Biochemist: The target is a colicin D domain-containing protein from Mycobacterium persicum, and the binder is a nanobody.

Target sequence: MERKYYHAKDFGVTDSRGRAGFDAFDRAVKQVVNDPATMHIQGTYRGQPAIIDYNPKSGLCVIQTPDGRFISGWRLNYEQAAYVLNEGKLGGD

Starting nanobody: QVQLAESGGGLVQAGGSLRLSCAASGRGATEYYGGWFRQAPGKERDFVAGIFTDSGETYYADSVKGRFTITRDNYKNTLYLQMDSLKPEDTAVYYCKGLFQDLRTGLYYFVWGQGTLVTVSS

Predicted structure:
């Protein structure tokens, strides 16, 4: 969460960097992952196996390891969303 | 265990037309999105066209807009690519690819067809 906090605003988290902000970011990420509209896609991130959790309604994306550990997340632009749906890839490769 | 099978490739003169088909078979998953890709000799595989199964909304690479049409027959579980006004630069192996949701797990995964060769002679 901490290393990726610069993405927190995409999830609606505007708190200062700190424990409260990290907790809010964690909750917002989990809300995206648990949203029934979110697609859980078996894909890759930077060439490594990953689960891509893509919400087509919000454009938000969460990247997890195959065993469920948070890697990153942000709001996808049009090209990234198309790449996810067509290739299952983000972050190059 | 969904499988995709392409057909309809072949040799055609520039300016001609071909229709590719991609039949999906197997059980336990539903298609969310289907697409066509192509790989020319010595090049990377490129997106050609895609279609959302439920809405029917379509997308095209700029290089094929106005010449190619993607459609889907949901009754036959078959994806089509109508290719008109073909050019020599359209020569490639064409692949269908689907994004499927496993009905047991809810996870989405990709399935590729085997490819079908289209050769457009000048």
């Amino acid at each position: 969460m901490e290393r990726k906090y610069y993405h927190a605003k995409d999830f609606g988290v505007t708190d200062s960097r700190g424990r409260a902000g990290f907790d809010a970011f964690d909750r917002a990420v989990k809300q995206v992952v648990n949203d029934p509209a979110t697609m859980h896609i078996q894909g890759t991130y930077r060439g490594q196996p990953a689960i891509i959790d893509y919400n087509p309604k919000s454009g938000l994306c969460v990247i997890q390891t195959p065993d469920g550990r948070f890697i990153s997340g942000w709001r996808l632009n049009y090209e990234q969303a198309a790449y996810v749906l067509n290739e299952g890839k983000l972050g190059g490769d | 265990q969904v499988q995709l099978a392409e057909s309809g490739g072949g040799l055609v003169q520039a300016g001609g037309s071909l229709r590719l088909s991609c039949a999906a078979s197997g059980r336990g998953a539903t298609e969310y999105y289907g697409g066509w890709f192509r790989q020319a000799p010595g090049k990377e595989r490129d997106f050609v066209a895609g279609i959302f199964t439920d809405s029917g909304e379509t997308y095209y690479a700029d290089s094929v807009k106005g010449r190619f049409t993607i459609t889907r027959d949901n009754y036959k579980n078959t994806l089509y690519l109508q290719m008109d006004s073909l050019k020599p630069e359209d020569t490639a192996v064409y692949y269908c690819k689907g994004l499927f949701q496993d009905l047991r797990t809810g996870l989405y995964y990709f399935v590729w067809g085997q490819g079908t060769l289209v050769t457009v002679s000048s």

Where is the site?

Structural biologist: It spans target strand residues, including M39 to Q42, a helical stretch from Y78 to E87, and loop residues P56 and G88. Numbering is sequential along each chain, not an antibody scheme. All structures and binding effects here are computed, so experiments might disagree.

Biochemist: Does Y to S at position 108, in CDR3, make the binder less effective?

Structural biologist: Yes, it is predicted to be less effective. Serine keeps the backbone hydrogen bonds to target H40 and Q42 and still touches I41, but the packing against M39 and H40 goes, which may explain the loss.

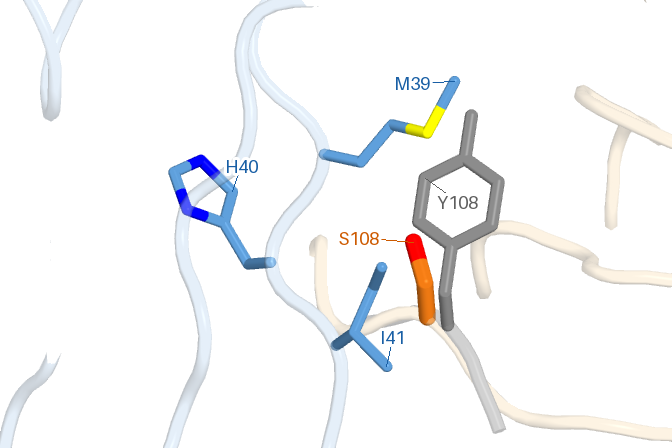
Y to S at position 108 beside target M39, H40 and I41, with the old side chain gray, the new orange and target residues blue. Dashes in these pictures mark polar contacts in a single prediction; the text goes by what most predictions agree on, which may be fewer bonds.

Biochemist: After F to V at position 110, in CDR3, how does binding compare with the start?

Structural biologist: It is modelled as worse. The ring reaches target I41 and L85 through G88, whereas valine retains only E87, apparently too small to bridge strand and helix.

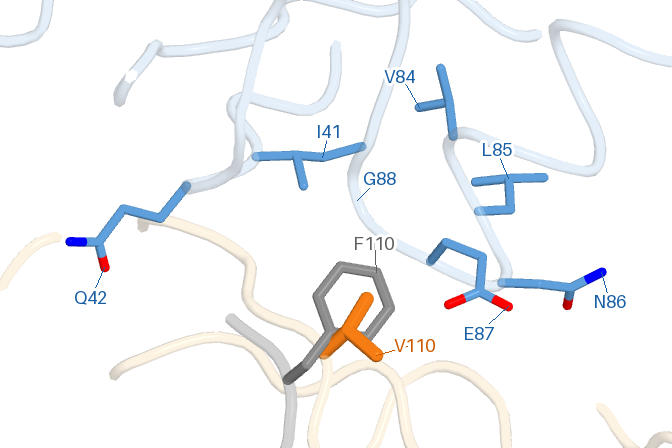
F to V at position 110, with target I41, Q42 and V84 through G88.

Biochemist: What is the net effect of L to F at position 103, also in CDR3?

Structural biologist: A large predicted loss. Leucine has no stable target contact and the variant cannot be placed reliably, so contacts don't explain this.

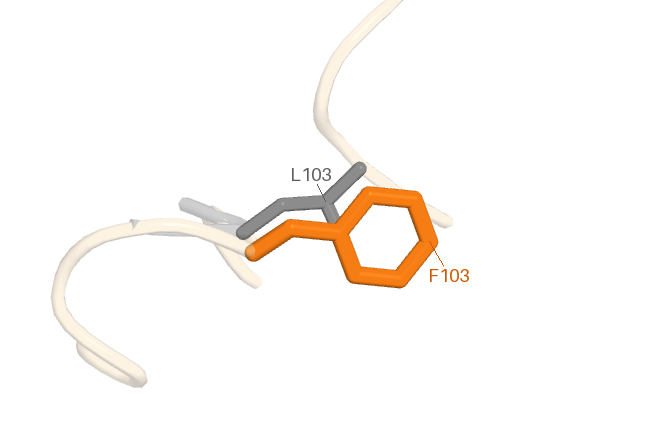
L to F at position 103, with no target residue near enough to draw.

Biochemist: Does Y to R at position 109, in the same loop, weaken binding?

Structural biologist: Yes, greatly, in the prediction. Both residues only graze target Q42, leaving the cause unclear.

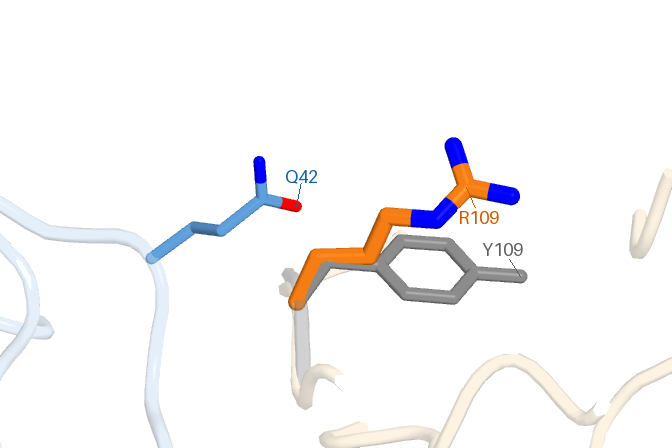
Y to R at position 109, with target Q42.

Biochemist: How does Y to I at position 108 compare with the start?

Structural biologist: Predicted binding is far worse. Tyrosine lies along target M39 to I41, but the isoleucine variant has no trustworthy placement, so I can't say which contacts survive.

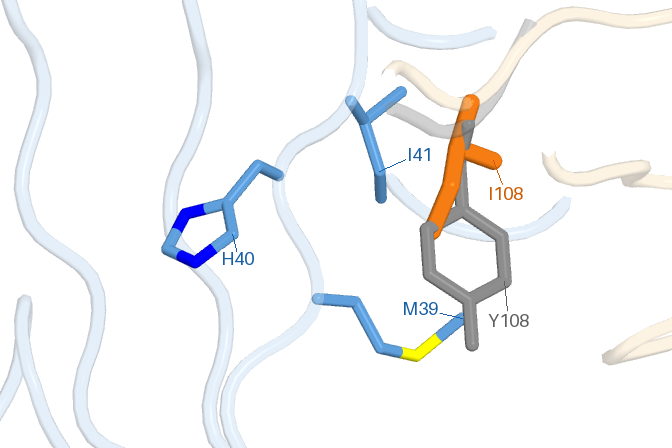
Y to I at position 108, with target M39, H40 and I41.

Biochemist: What comes of Y to Q at position 32, in CDR1?

Structural biologist: A predicted gain, making this the working design. Tyrosine rests against target M39, which glutamine only brushes. Binder F52 now reaches target M39 and P56, and binder Y59 reaches target A82. Removing the ring may let CDR2 settle closer.

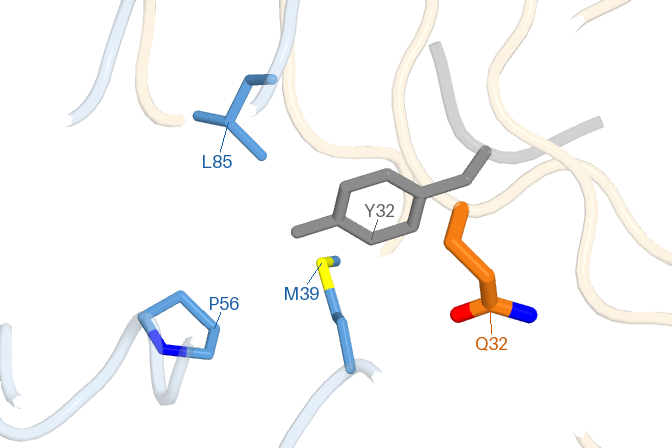
Y to Q at position 32, with target M39, P56 and L85.

Biochemist: Does Y to S at position 33, next door, make that design less effective?

Structural biologist: Yes, much less, by prediction. Tyrosine presses against target L85 and N86 and hydrogen-bonds to N86, while serine, probably too short, holds neither. Binder F52 and Y59 also lose contacts.

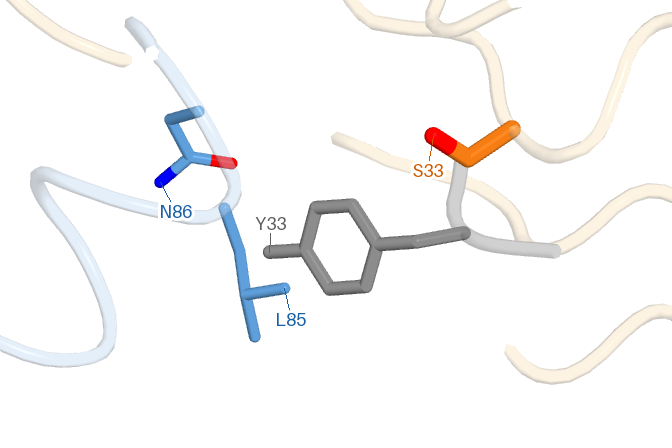
Y to S at position 33, with target L85 and N86.

Biochemist: Following F to L at position 52, in CDR2, how does the binder compare?

Structural biologist: It is expected to bind better, and the substitution is kept. Leucine retains target P56 and L85, while binder Q32 takes over target M39. In CDR3, L107 loses target Q42, and Y108 loses its packing on target I41 and its backbone bond to H40. The contacts alone don't explain the gain.

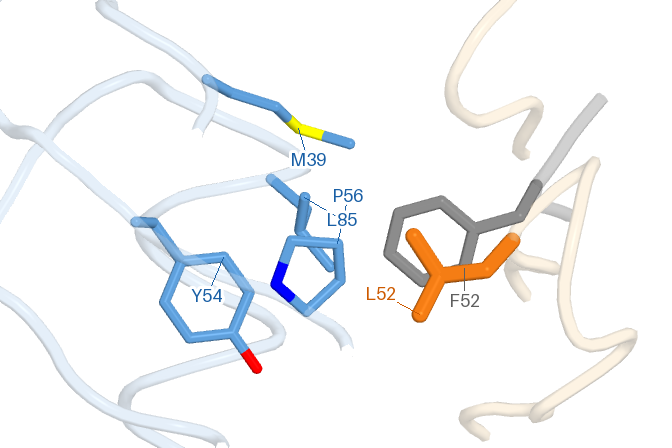
F to L at position 52, with target M39, Y54, P56 and L85.

Biochemist: What is the net effect of F to H at position 110?

Structural biologist: Essentially none is predicted, so phenylalanine stays. Histidine packs against target N86 and E87, rather than all of L85 through G88, but hydrogen-bonds to the backbone of L85 and N86. Those bonds may offset the reduced packing.

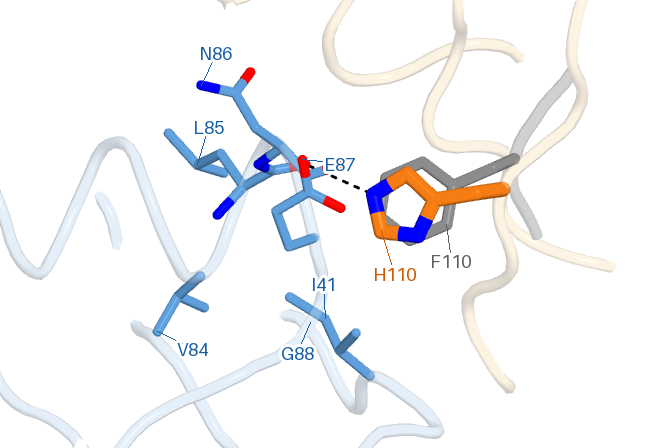
F to H at position 110, with target I41 and V84 through G88.

Biochemist: Does F to K at position 110 weaken binding?

Structural biologist: Yes, in the model. Lysine merely skims target Q42, E87 and G88. Taken with valine and histidine, this suggests that a flat ring suits this surface.

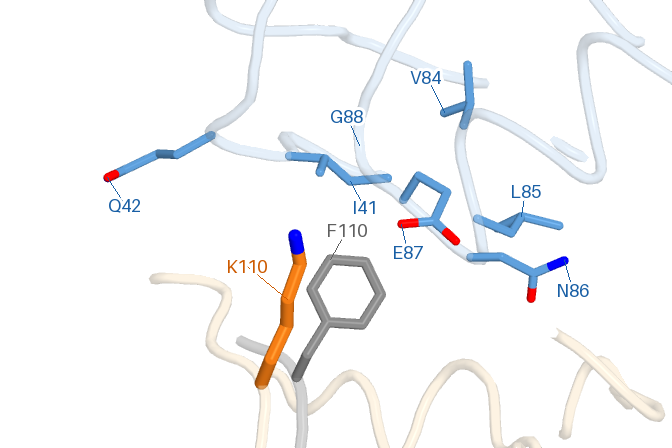
F to K at position 110, with target I41, Q42 and V84 through G88.

Biochemist: How does Y to I at position 59, in CDR2, compare with the working design?

Structural biologist: Computed binding is worse. Isoleucine keeps target Y78 and A82 but loses A81 and L85, presumably covering less of the helix than the longer tyrosine.

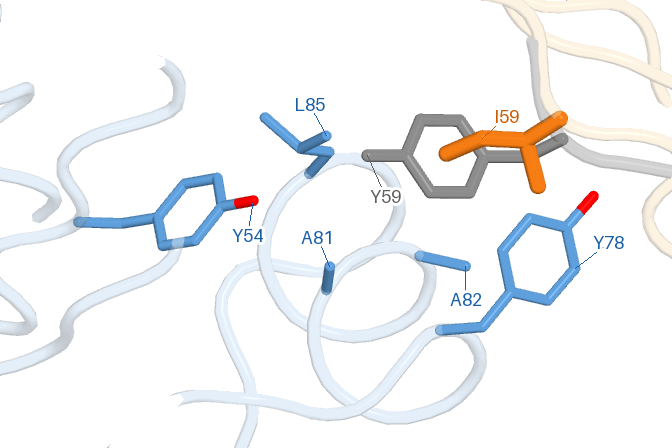
Y to I at position 59, with target Y54, Y78, A81, A82 and L85.

Biochemist: What does L to S at position 99, in CDR3, do overall?

Structural biologist: It brings a large predicted loss. Leucine sits against target I41, a hydrophobic contact that small, polar serine is unlikely to replace, though the variant's placement is too uncertain to confirm this.

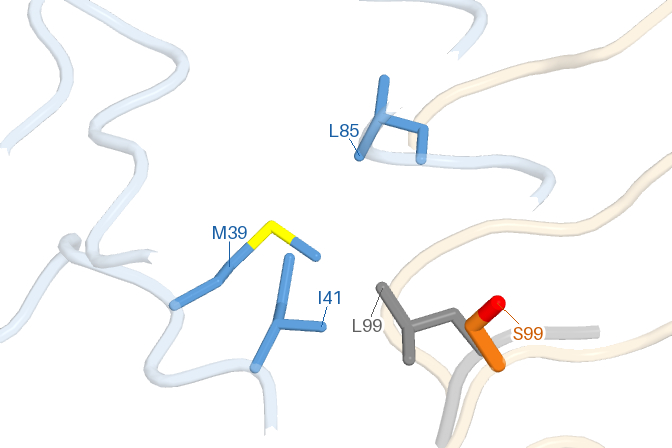
L to S at position 99, with target M39, I41 and L85.

Biochemist: Does T to W at position 58, in CDR2, make the binder less effective?

Structural biologist: No, it is predicted to be about equally effective, and threonine stays. Despite its bulk, tryptophan only brushes target Y78, as threonine does.

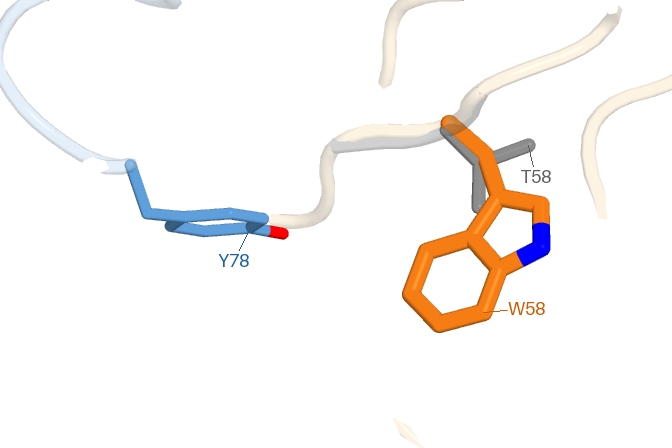
T to W at position 58, with target Y78.

Biochemist: And how does T to E at position 58 compare?

Structural biologist: Modelled binding is comparable, and the working design stands. Glutamate also hardly meets target Y78, suggesting that this position lies at the interface's edge.

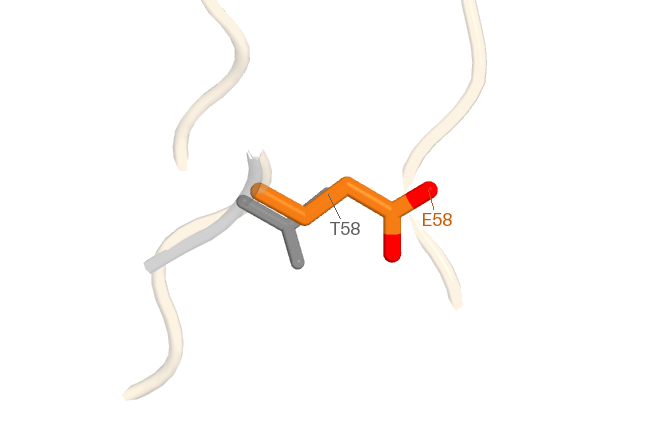
T to E at position 58, with no target residue near enough to draw.

Biochemist: What is the net effect of L to H at position 52?

Structural biologist: No real change is predicted, so leucine remains. Histidine lies against the same target residues, P56 and L85. Both side chains are smaller than phenylalanine, so size may matter more here than polarity.

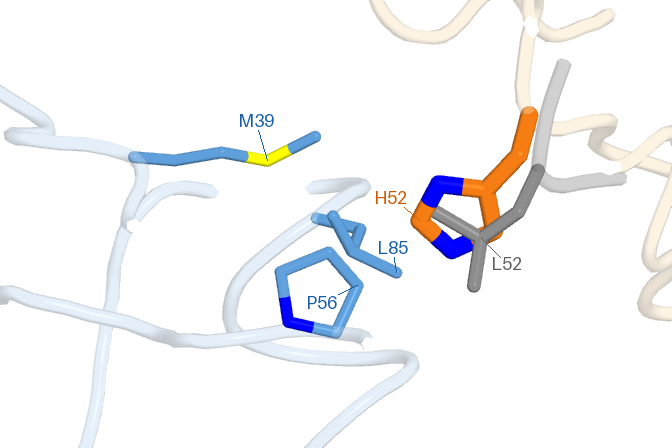
L to H at position 52, with target M39, P56 and L85.

Biochemist: Does Y to I at position 33 weaken binding?

Structural biologist: Yes, the predicted drop is large. Isoleucine keeps target L85 but loses both the packing and the hydrogen bond with N86, and binder L52 comes away from target P56 and L85. As with serine, the missing ring and its far-reaching hydroxyl seem to matter.

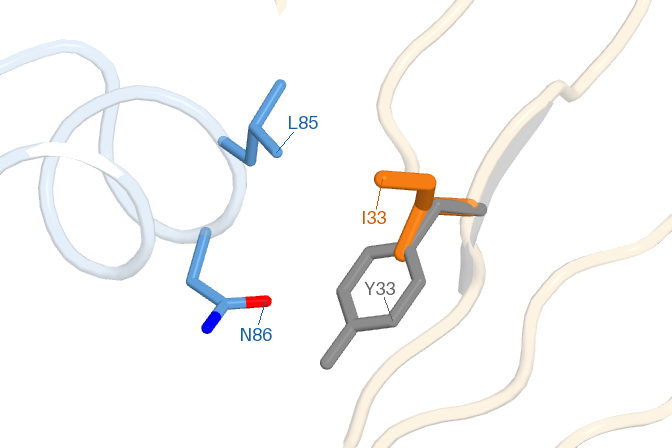
Y to I at position 33, with target L85 and N86 and the old binder overlaid on the new pose.

Biochemist: With Y to S at position 108 in the current working design, how does binding compare?

Structural biologist: It is predicted to be better, and serine is kept. Here tyrosine touches target M39 and H40 without its original backbone bonds. Serine gives up that packing but restores the bonds to target H40 and Q42 and the contact with I41, while binder L107 regains target Q42. The starting design already had those bonds, which may be why the same substitution only cost it packing.

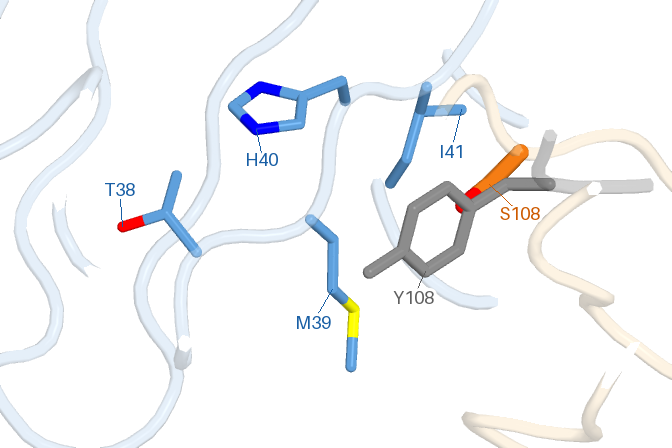
Y to S at position 108, with target T38, M39, H40 and I41.

Biochemist: Which design is best overall?

Structural biologist: The one combining Y to Q at position 32, F to L at position 52 and Y to S at position 108. Its predicted binding is far better than the start's, and its interface is modelled with confidence.

Final sequence: QVQLAESGGGLVQAGGSLRLSCAASGRGATEQYGGWFRQAPGKERDFVAGILTDSGETYYADSVKGRFTITRDNYKNTLYLQMDSLKPEDTAVYYCKGLFQDLRTGLSYFVWGQGTLVTVSS

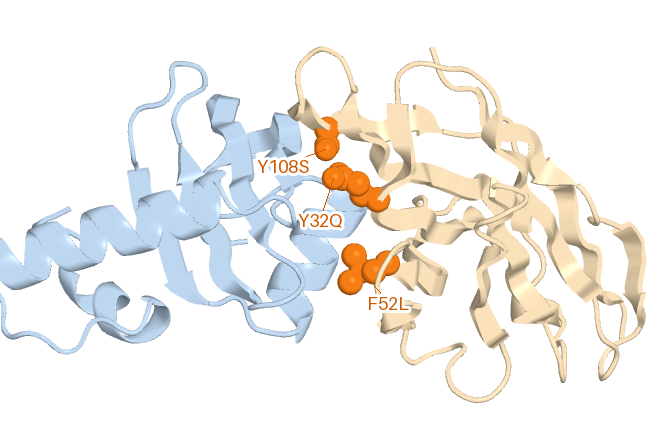
The final complex, with the target pale blue, the binder pale orange and side chains that differ from the start as orange spheres.

Biochemist: So what does this target want from a binder?

Structural biologist: Along the target's helical stretch, the predictions favor rings: binder Y33 against target L85 and N86, binder Y59 across target Y78, A82 and L85, and phenylalanine or histidine at binder position 110. Binder K97 forms a salt bridge with target E87, and framework F37 and F47 touch target N86, though no variant tests these.

On the strand side, they favor hydrophobic binder L99 against target I41, and backbone pairing from position 108 to target H40 and Q42. Serine is preferred there only in the design carrying binder Q32 and L52. Glutamine beats tyrosine at 32, leucine or histidine suits 52, and 58 tolerates bulk or negative charge.

The predictions argue against removing the binder's rings at 33, 59 or 110, and against serine at 99 or isoleucine at 108. They also disfavor phenylalanine at 103 and arginine at 109, even though the original residues there make little or no contact with the target.